# Designing a minibinder for an alpha/beta hydrolase

The target is an alpha/beta hydrolase from Paracoccaceae.

Target sequence: MTALRTLIVPGLDGSPAPHWQQWWAATEAGALMVDLPAPARPDPADWETELAGMILRHPDSILVGHSLGAVLIARVLAGGARLRVRAALLVAPAETGLSRRIADFSPIPETRLPVPTTVVASRNDPWMHFGRARDLATAWGSGFVDLGRAGHVNVASGFGPWPRGKALRDGLGAASAGGPVLAGPGPRPVRGMRAEGRGRDRRSLSR

Starting binder: DLEEKLEALREVYLIILRSIIDRAREALRAAREAGDDSADRAERILRELRRKIERFPRRMGRIAGLLIRDDRAA

Predicted structure:
Amino acid sequence: MTALRTLIVPGLDGSPAPHWQQWWAATEAGALMVDLPAPARPDPADWETELAGMILRHPDSILVGHSLGAVLIARVLAGGARLRVRAALLVAPAETGLSRRIADFSPIPETRLPVPTTVVASRNDPWMHFGRARDLATAWGSGFVDLGRAGHVNVASGFGPWPRGKALRDGLGAASAGGPVLAGPGPRPVRGMRAEGRGRDRRSLSR
Amino acid sequence: DLEEKLEALREVYLIILRSIIDRAREALRAAREAGDDSADRAERILRELRRKIERFPRRMGRIAGLLIRDDRAA
């Protein structure tokens, strides 16, 4: 009895309306917003507890994280290869060294993630340099989507209703080849979605 | 199935414990790089580590509680 779900993972201060994550949760019956405690003063262990609990309750879900929520997903996936996650969409990950409010989430893991992932990055994101986001995507083995100059992909940069985000999730879900009738080769719009490279992929702790 | 849930639960406990310990190790490394290896700095780091470890059983209990609610909803 498995229902495919989308787990929406907000960042610092949450994602209240009209944020695209709230819009997504309100407009899609299969999407659940993860309720992260004390979002103004986030603690990694508390947040990891809540996210891991939601993953255990809803196995094979697609995770959709924004900002610090994208970093949280990477932290949990890097440590939990046996957690059943279908895929993750990692939108505008935040550089945790830029603010004391999120510094406890440092370092951001730089190991290959055990499930299909896509990083969505903005060229003028004040929370993470574009080149850094691309480097993380490479290290994680993620696909990479360049949104151009989209700010932090938040309300201030015009991201309320965001149908393209749902399309990216759909493409990622199809490419993960999870379901019985989904076993055929799916088109991949981003070549870098899997950066396995024939060279090496060392699952070592970074830096 | 139940065995898969137990394995995933074990991984979750390890993730949380690693997060607590790694934060303390990073604080120690940063202090050494700044040349601040005083006893006062070390005691502050250990006190923070102890505080987080003392909360660890409560975190494990929250995860178990989530699994119990999931079973009741089935």

All structures and binding effects described here are predicted by computation; none has been measured.

## Round 1

Does changing the binder by Glu11→Asn, Arg69→Leu and Asp70→Ala sacrifice binding strength?

Yes, predicted strength falls. Neither design settles reliably on the target, so contacts cannot explain the loss. The starting binder remains the template, the best design so far, on which each round builds.

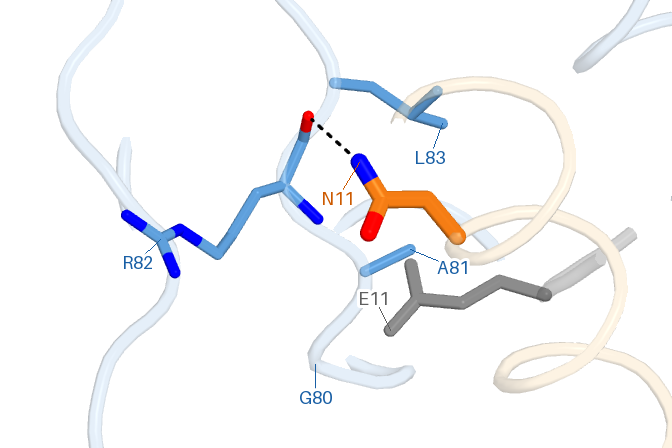
Glu11→Asn near target Gly80, Ala81, Arg82 and Leu83, with the old side chain gray, the new one orange and target residues blue. Only one of the repeated predictions is pictured each time, with dashes for its possible hydrogen bonds; the text counts only contacts that most of the models share.

## Round 2

What is the expected affinity change for Glu4→Tyr with Arg59→Trp?

A decrease. Each helix trades a charged residue for an aromatic one, but the binder's placement stays uncertain and the cause is unclear.

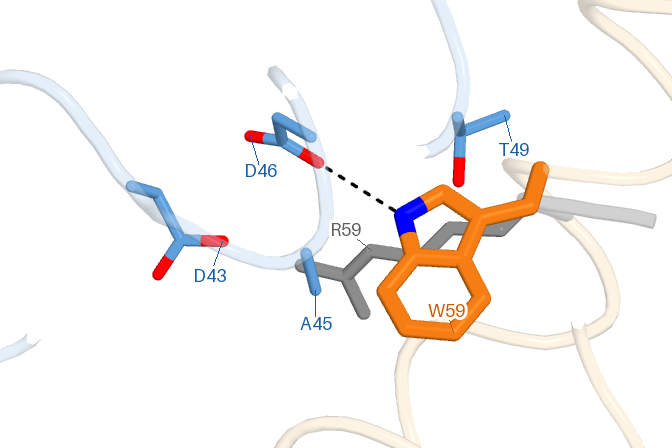
Arg59→Trp near target Asp43, Ala45, Asp46 and Thr49.

## Round 3

Is binding preserved with Ile16→Val and Leu66→Gly?

Preserved and greatly improved, the prediction says. The binder now has a well-defined placement, with Val16 against target Ala45 and Gly66 making no lasting contact. Trimming bulk may let the helices seat, although neither change is tested alone. This variant becomes the template.

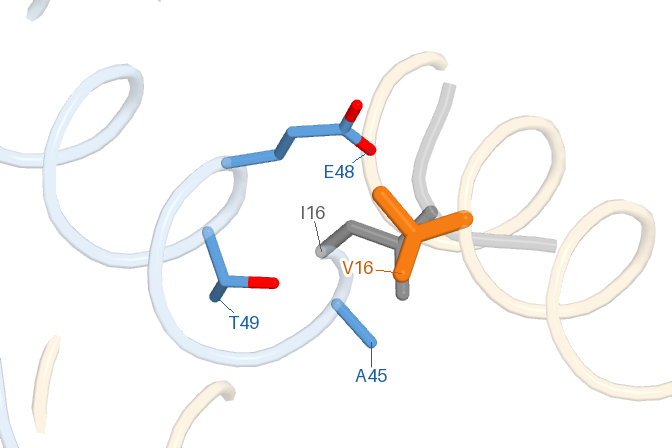
Ile16→Val near target Ala45, Glu48 and Thr49.

## Round 4

Does Arg23→Ala with Leu49→Ala sacrifice binding strength?

Yes, modelled strength drops sharply. Binder Arg23 forms a salt bridge with target Asp104 and a hydrogen bond to the backbone of target Ser106. Alanine can do neither, and the placement becomes uncertain. Binder Leu49 has no regular target partner, but shortening it could weaken the fold.

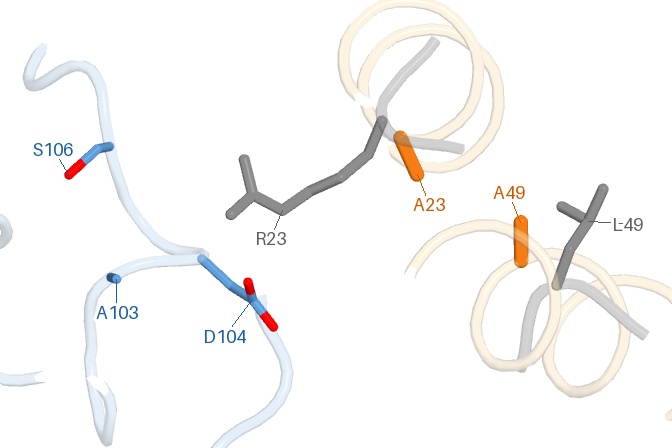
Arg23→Ala and Leu49→Ala, with target Ala103, Asp104 and Ser106.

## Round 5

What is the expected affinity change for Glu11→Met with Phe56→Leu?

A large decrease. Binder Glu11 holds target Arg82 through a salt bridge and a hydrogen bond to its backbone; methionine loses these and only rests against target Ala81. Binder Phe56 lies against target Thr49, a contact the smaller leucine does not maintain. Either loss could matter.

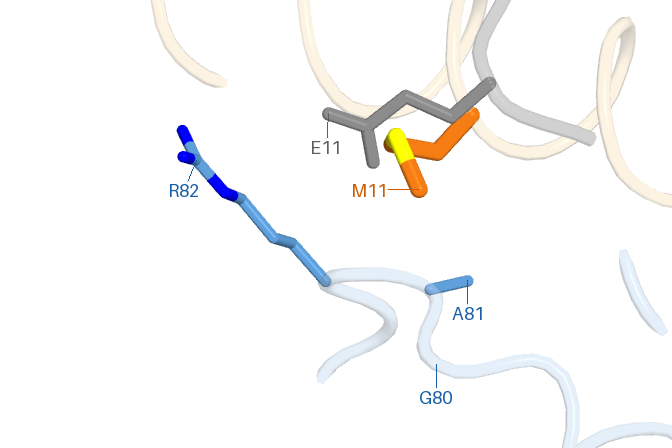
Glu11→Met near target Gly80, Ala81 and Arg82.

## Round 6

Is binding preserved with Val16→Thr, Arg23→Val and Arg55→Tyr?

No, predicted binding is much reduced, with no reliable placement. Threonine adds polarity where Val16 meets target Ala45. Replacing the arginines also removes salt bridges, from Arg23 to target Asp104 and from Arg55 to target Asp43 and Asp46, probably leaving a poorer match to this acidic surface.

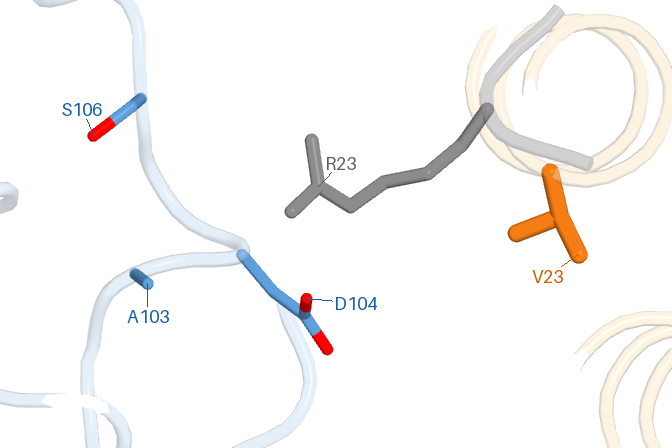
Arg23→Val, overlaid on the template's pose, near target Ala103, Asp104 and Ser106.

## Round 7

Does Leu9→Phe with Ile63→Arg sacrifice binding strength?

Yes, the computed loss is large. Binder Leu9 touches target Leu56, and binder Ile63 fits against target Thr49 and Gly53. A broad ring or a long charged chain may not fit these close contacts, and the variant finds no clear position.

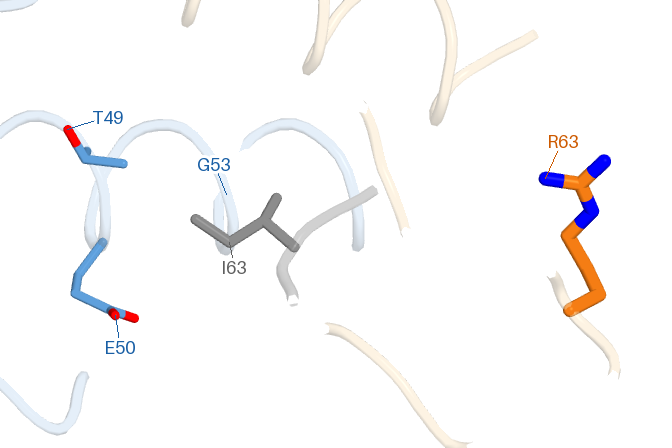
Ile63→Arg, overlaid on the template's pose, near target Thr49, Glu50 and Gly53.

## Round 8

What is the expected affinity change for Ala8→Met, Glu11→Leu and Ile15→Thr?

A large decrease. Met8 makes fuller contact with target Leu56 and Leu83, and binder Val16 now reaches target Thr49. However, Leu11 loses the polar links to target Arg82, and Thr15 only grazes target Gly79 where isoleucine lies against target Gly80 and Ala81. The losses along this loop seem to outweigh the added packing.

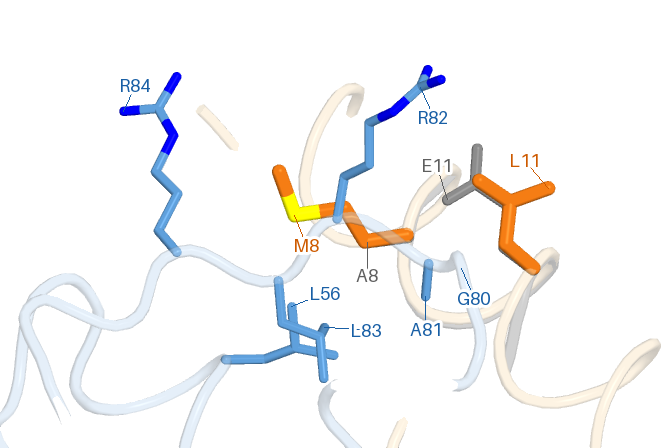
Ala8→Met and Glu11→Leu near target Leu56 and Gly80 through Arg84.

## Round 9

Is binding preserved with Glu11→Ala, Arg59→Tyr and Asp70→His?

No, it is predicted to be far weaker. The original residues all form salt bridges: Glu11 with target Arg82, Arg59 with target Asp46 and Glu50, and Asp70 with target Arg57. Losing these charge pairs together plausibly explains why the binder no longer docks convincingly.

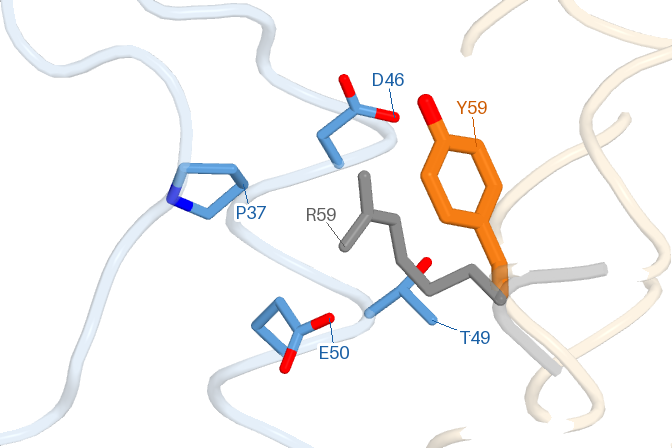
Arg59→Tyr, overlaid on the template's pose, near target Pro37, Asp46, Thr49 and Glu50.

## Round 10

Does combining Glu11→Gln, Phe56→Asn and Gly66→Leu sacrifice binding strength?

No, predicted strength improves. Gln11 gives up the salt bridge to target Arg82 but, unlike methionine or leucine, keeps the hydrogen bond to its backbone. Asn56 replaces ring packing with a hydrogen bond to target Thr49, and the restored Leu66 leans on target Arg57.

The credit cannot be divided, though leucine's return suggests that Gly66 was not essential to the gain in round 3. All three changes join Val16 in the new template.

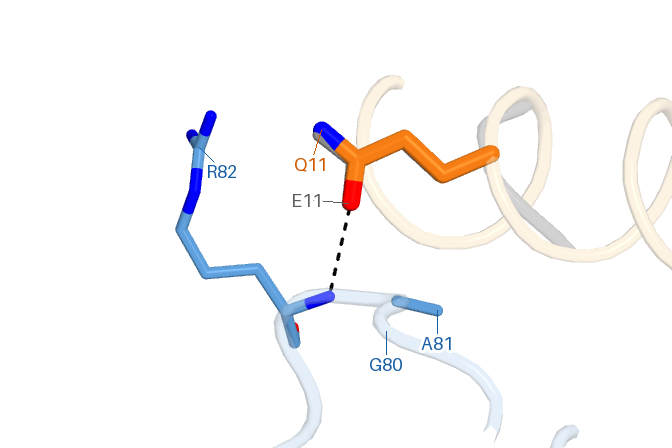
Glu11→Gln near target Gly80, Ala81 and Arg82.

## Round 11

What is the expected affinity change for Asp1→Gly with Leu17→Asp?

A large decrease. Neither original residue consistently touches the target, yet the placement becomes unreliable. Aspartate, charged and a poor helix former, may destabilize the binder's first helix at position 17.

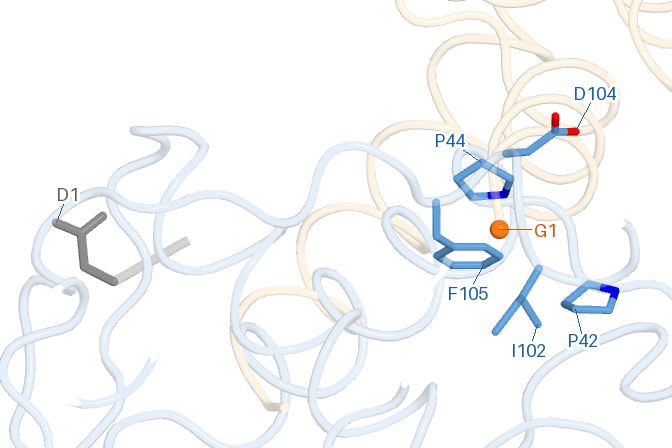
Asp1→Gly, overlaid on the template's pose, with target Pro42, Pro44, Ile102, Asp104 and Phe105.

## Round 12

Is binding preserved with Asp40→Glu, Pro57→Asp and Arg69→Ala?

Yes, modelled binding is essentially preserved. These positions on the binder's second helix make no lasting target contact before or after. Binder Arg55 loses its salt bridge to target Asp43 without evident net cost. The template stays as it is.

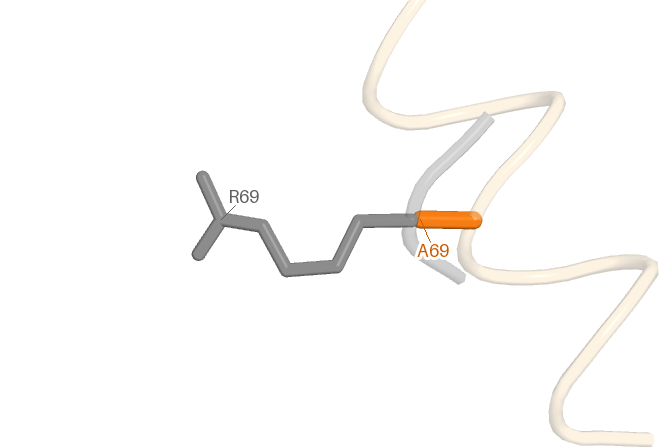
Arg69→Ala, with no target residue close enough to draw.

## Round 13

Does combining Lys5→Trp, Arg62→Leu and Leu67→Asp sacrifice binding strength?

Yes, predicted strength falls steeply, and no dependable placement remains. Binder Lys5 hydrogen-bonds to the backbone of target Leu56, binder Arg62 pairs with target Glu50, and binder Leu67 sits against target Leu56 and Arg57. Added bulk at 5, lost charge at 62 or new charge at 67 could each do harm.

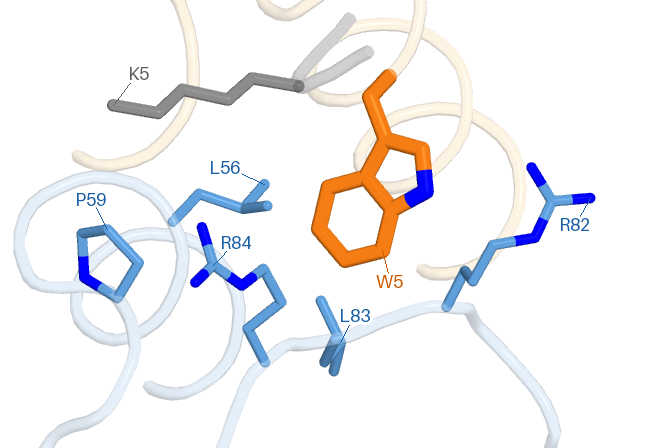
Lys5→Trp, overlaid on the template's pose, near target Leu56, Pro59 and Arg82 through Arg84.

## Round 14

What is the expected affinity change for Glu7→Phe with Ile20→Asn?

A large decrease, with the docking left uncertain. Binder Glu7 only brushes target Arg82, whereas binder Ile20 makes a nonpolar contact with target Ala45. Polar asparagine probably suits that spot poorly, though Phe7 may contribute.

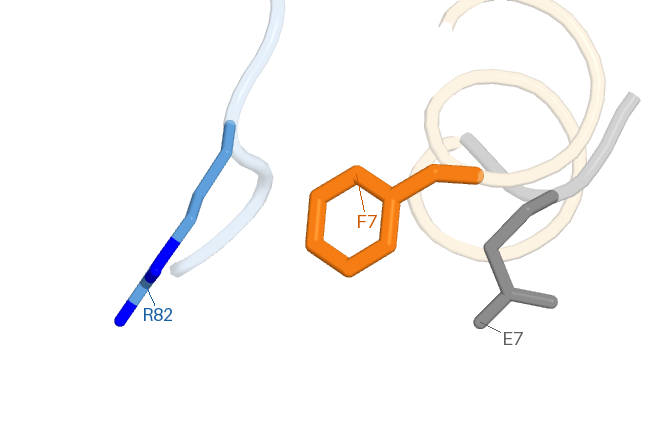
Glu7→Phe near target Arg82.

## Round 15

Is binding preserved with Ser19→Gln, Arg59→Thr and Asp70→Glu?

No, computed binding is greatly reduced and the placement is unresolved. Binder Arg59 stretches across target Asp46, Thr49 and Glu50, pairing with the acids as short, neutral threonine cannot. That is a likely cause, but longer side chains might also disturb Asp70's salt bridge to target Arg57 or Ser19's glancing contact with target Arg75.

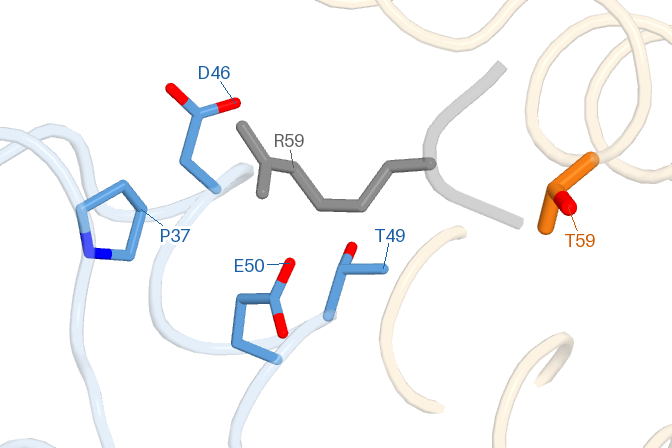
Arg59→Thr, overlaid on the template's pose, near target Pro37, Asp46, Thr49 and Glu50.

## Round 16

Does Arg62→Tyr with Leu66→Phe sacrifice binding strength?

Yes, much of the predicted strength is lost, along with a clear placement. Tyrosine cannot replace Arg62's salt bridge to target Glu50, and phenylalanine may crowd target Arg57 where leucine fits.

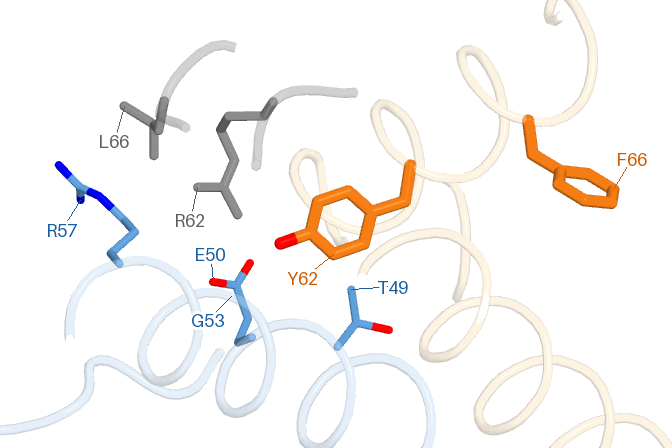
Arg62→Tyr and Leu66→Phe, overlaid on the template's pose, near target Thr49, Glu50, Gly53 and Arg57.

## Round 17

What is the expected affinity change for Leu14→Val with Glu48→Asp?

A large decrease, and the variant has no settled position. Contacts do not explain this, since neither original binder residue steadily touches the target. Both replacements favor helices less, so the fold may suffer.

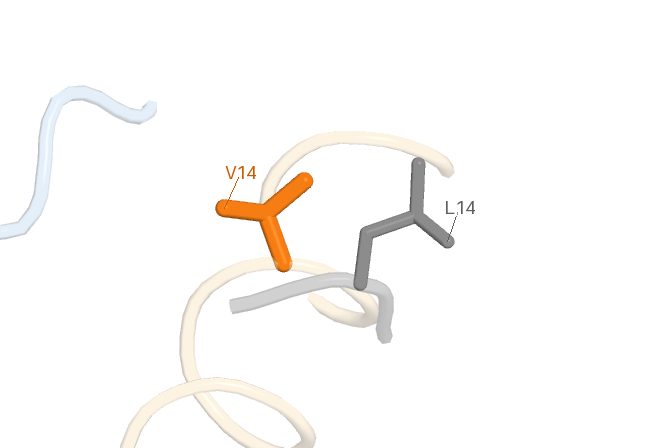
Leu14→Val, with no target residue close enough to draw.

## The final design and what the target wants

The best design is the template from round 10. It carries Glu11→Gln, Ile16→Val and Phe56→Asn, and is predicted to bind far better than the start.

Final binder: DLEEKLEALRQVYLIVLRSIIDRAREALRAAREAGDDSADRAERILRELRRKIERNPRRMGRIAGLLIRDDRAA

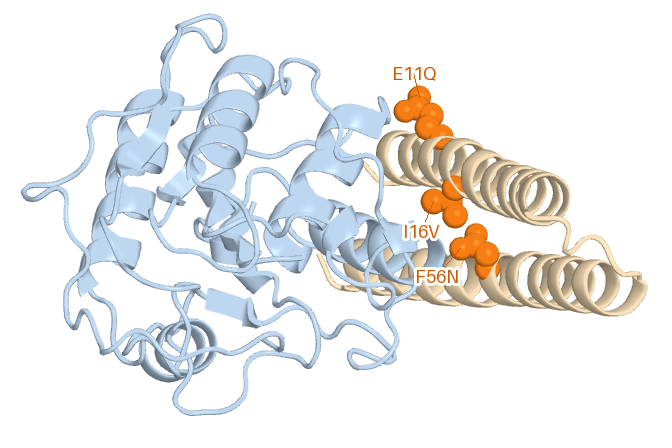
The final complex, with the target pale blue, the binder pale orange and side chains that differ from the start as orange spheres.

The predictions favor aliphatic side chains along the target helix running from Ala45 to Arg57. Binder Val16 and Ile20 cover target Ala45, Met60 and Ile63 meet target Thr49, and Val12 meets target Ala52. Binder Leu9, Leu66 and Leu67 gather around target Leu56 and Arg57, while binder Ile15 rests on the loop at target Ala81.

Around this core, they favor complementary charges. Binder Lys52, Arg55, Arg59 and Arg62 face the acidic strip of target Asp43, Asp46 and Glu50, with Arg23 beside target Asp104 and Asp70 opposite target Arg57. Hydrogen bonds complete the interface: Lys5 reaches the backbone of target Leu56, Gln11 the backbone of target Arg82, and Asn56 target Thr49.

The predictions argue against removing the interface arginines, putting polar groups or large rings into the aliphatic contacts, making position 11 nonpolar, or weakening the helices even away from the target. Because every round combines changes, these preferences are inferences, and no single residue's contribution is isolated.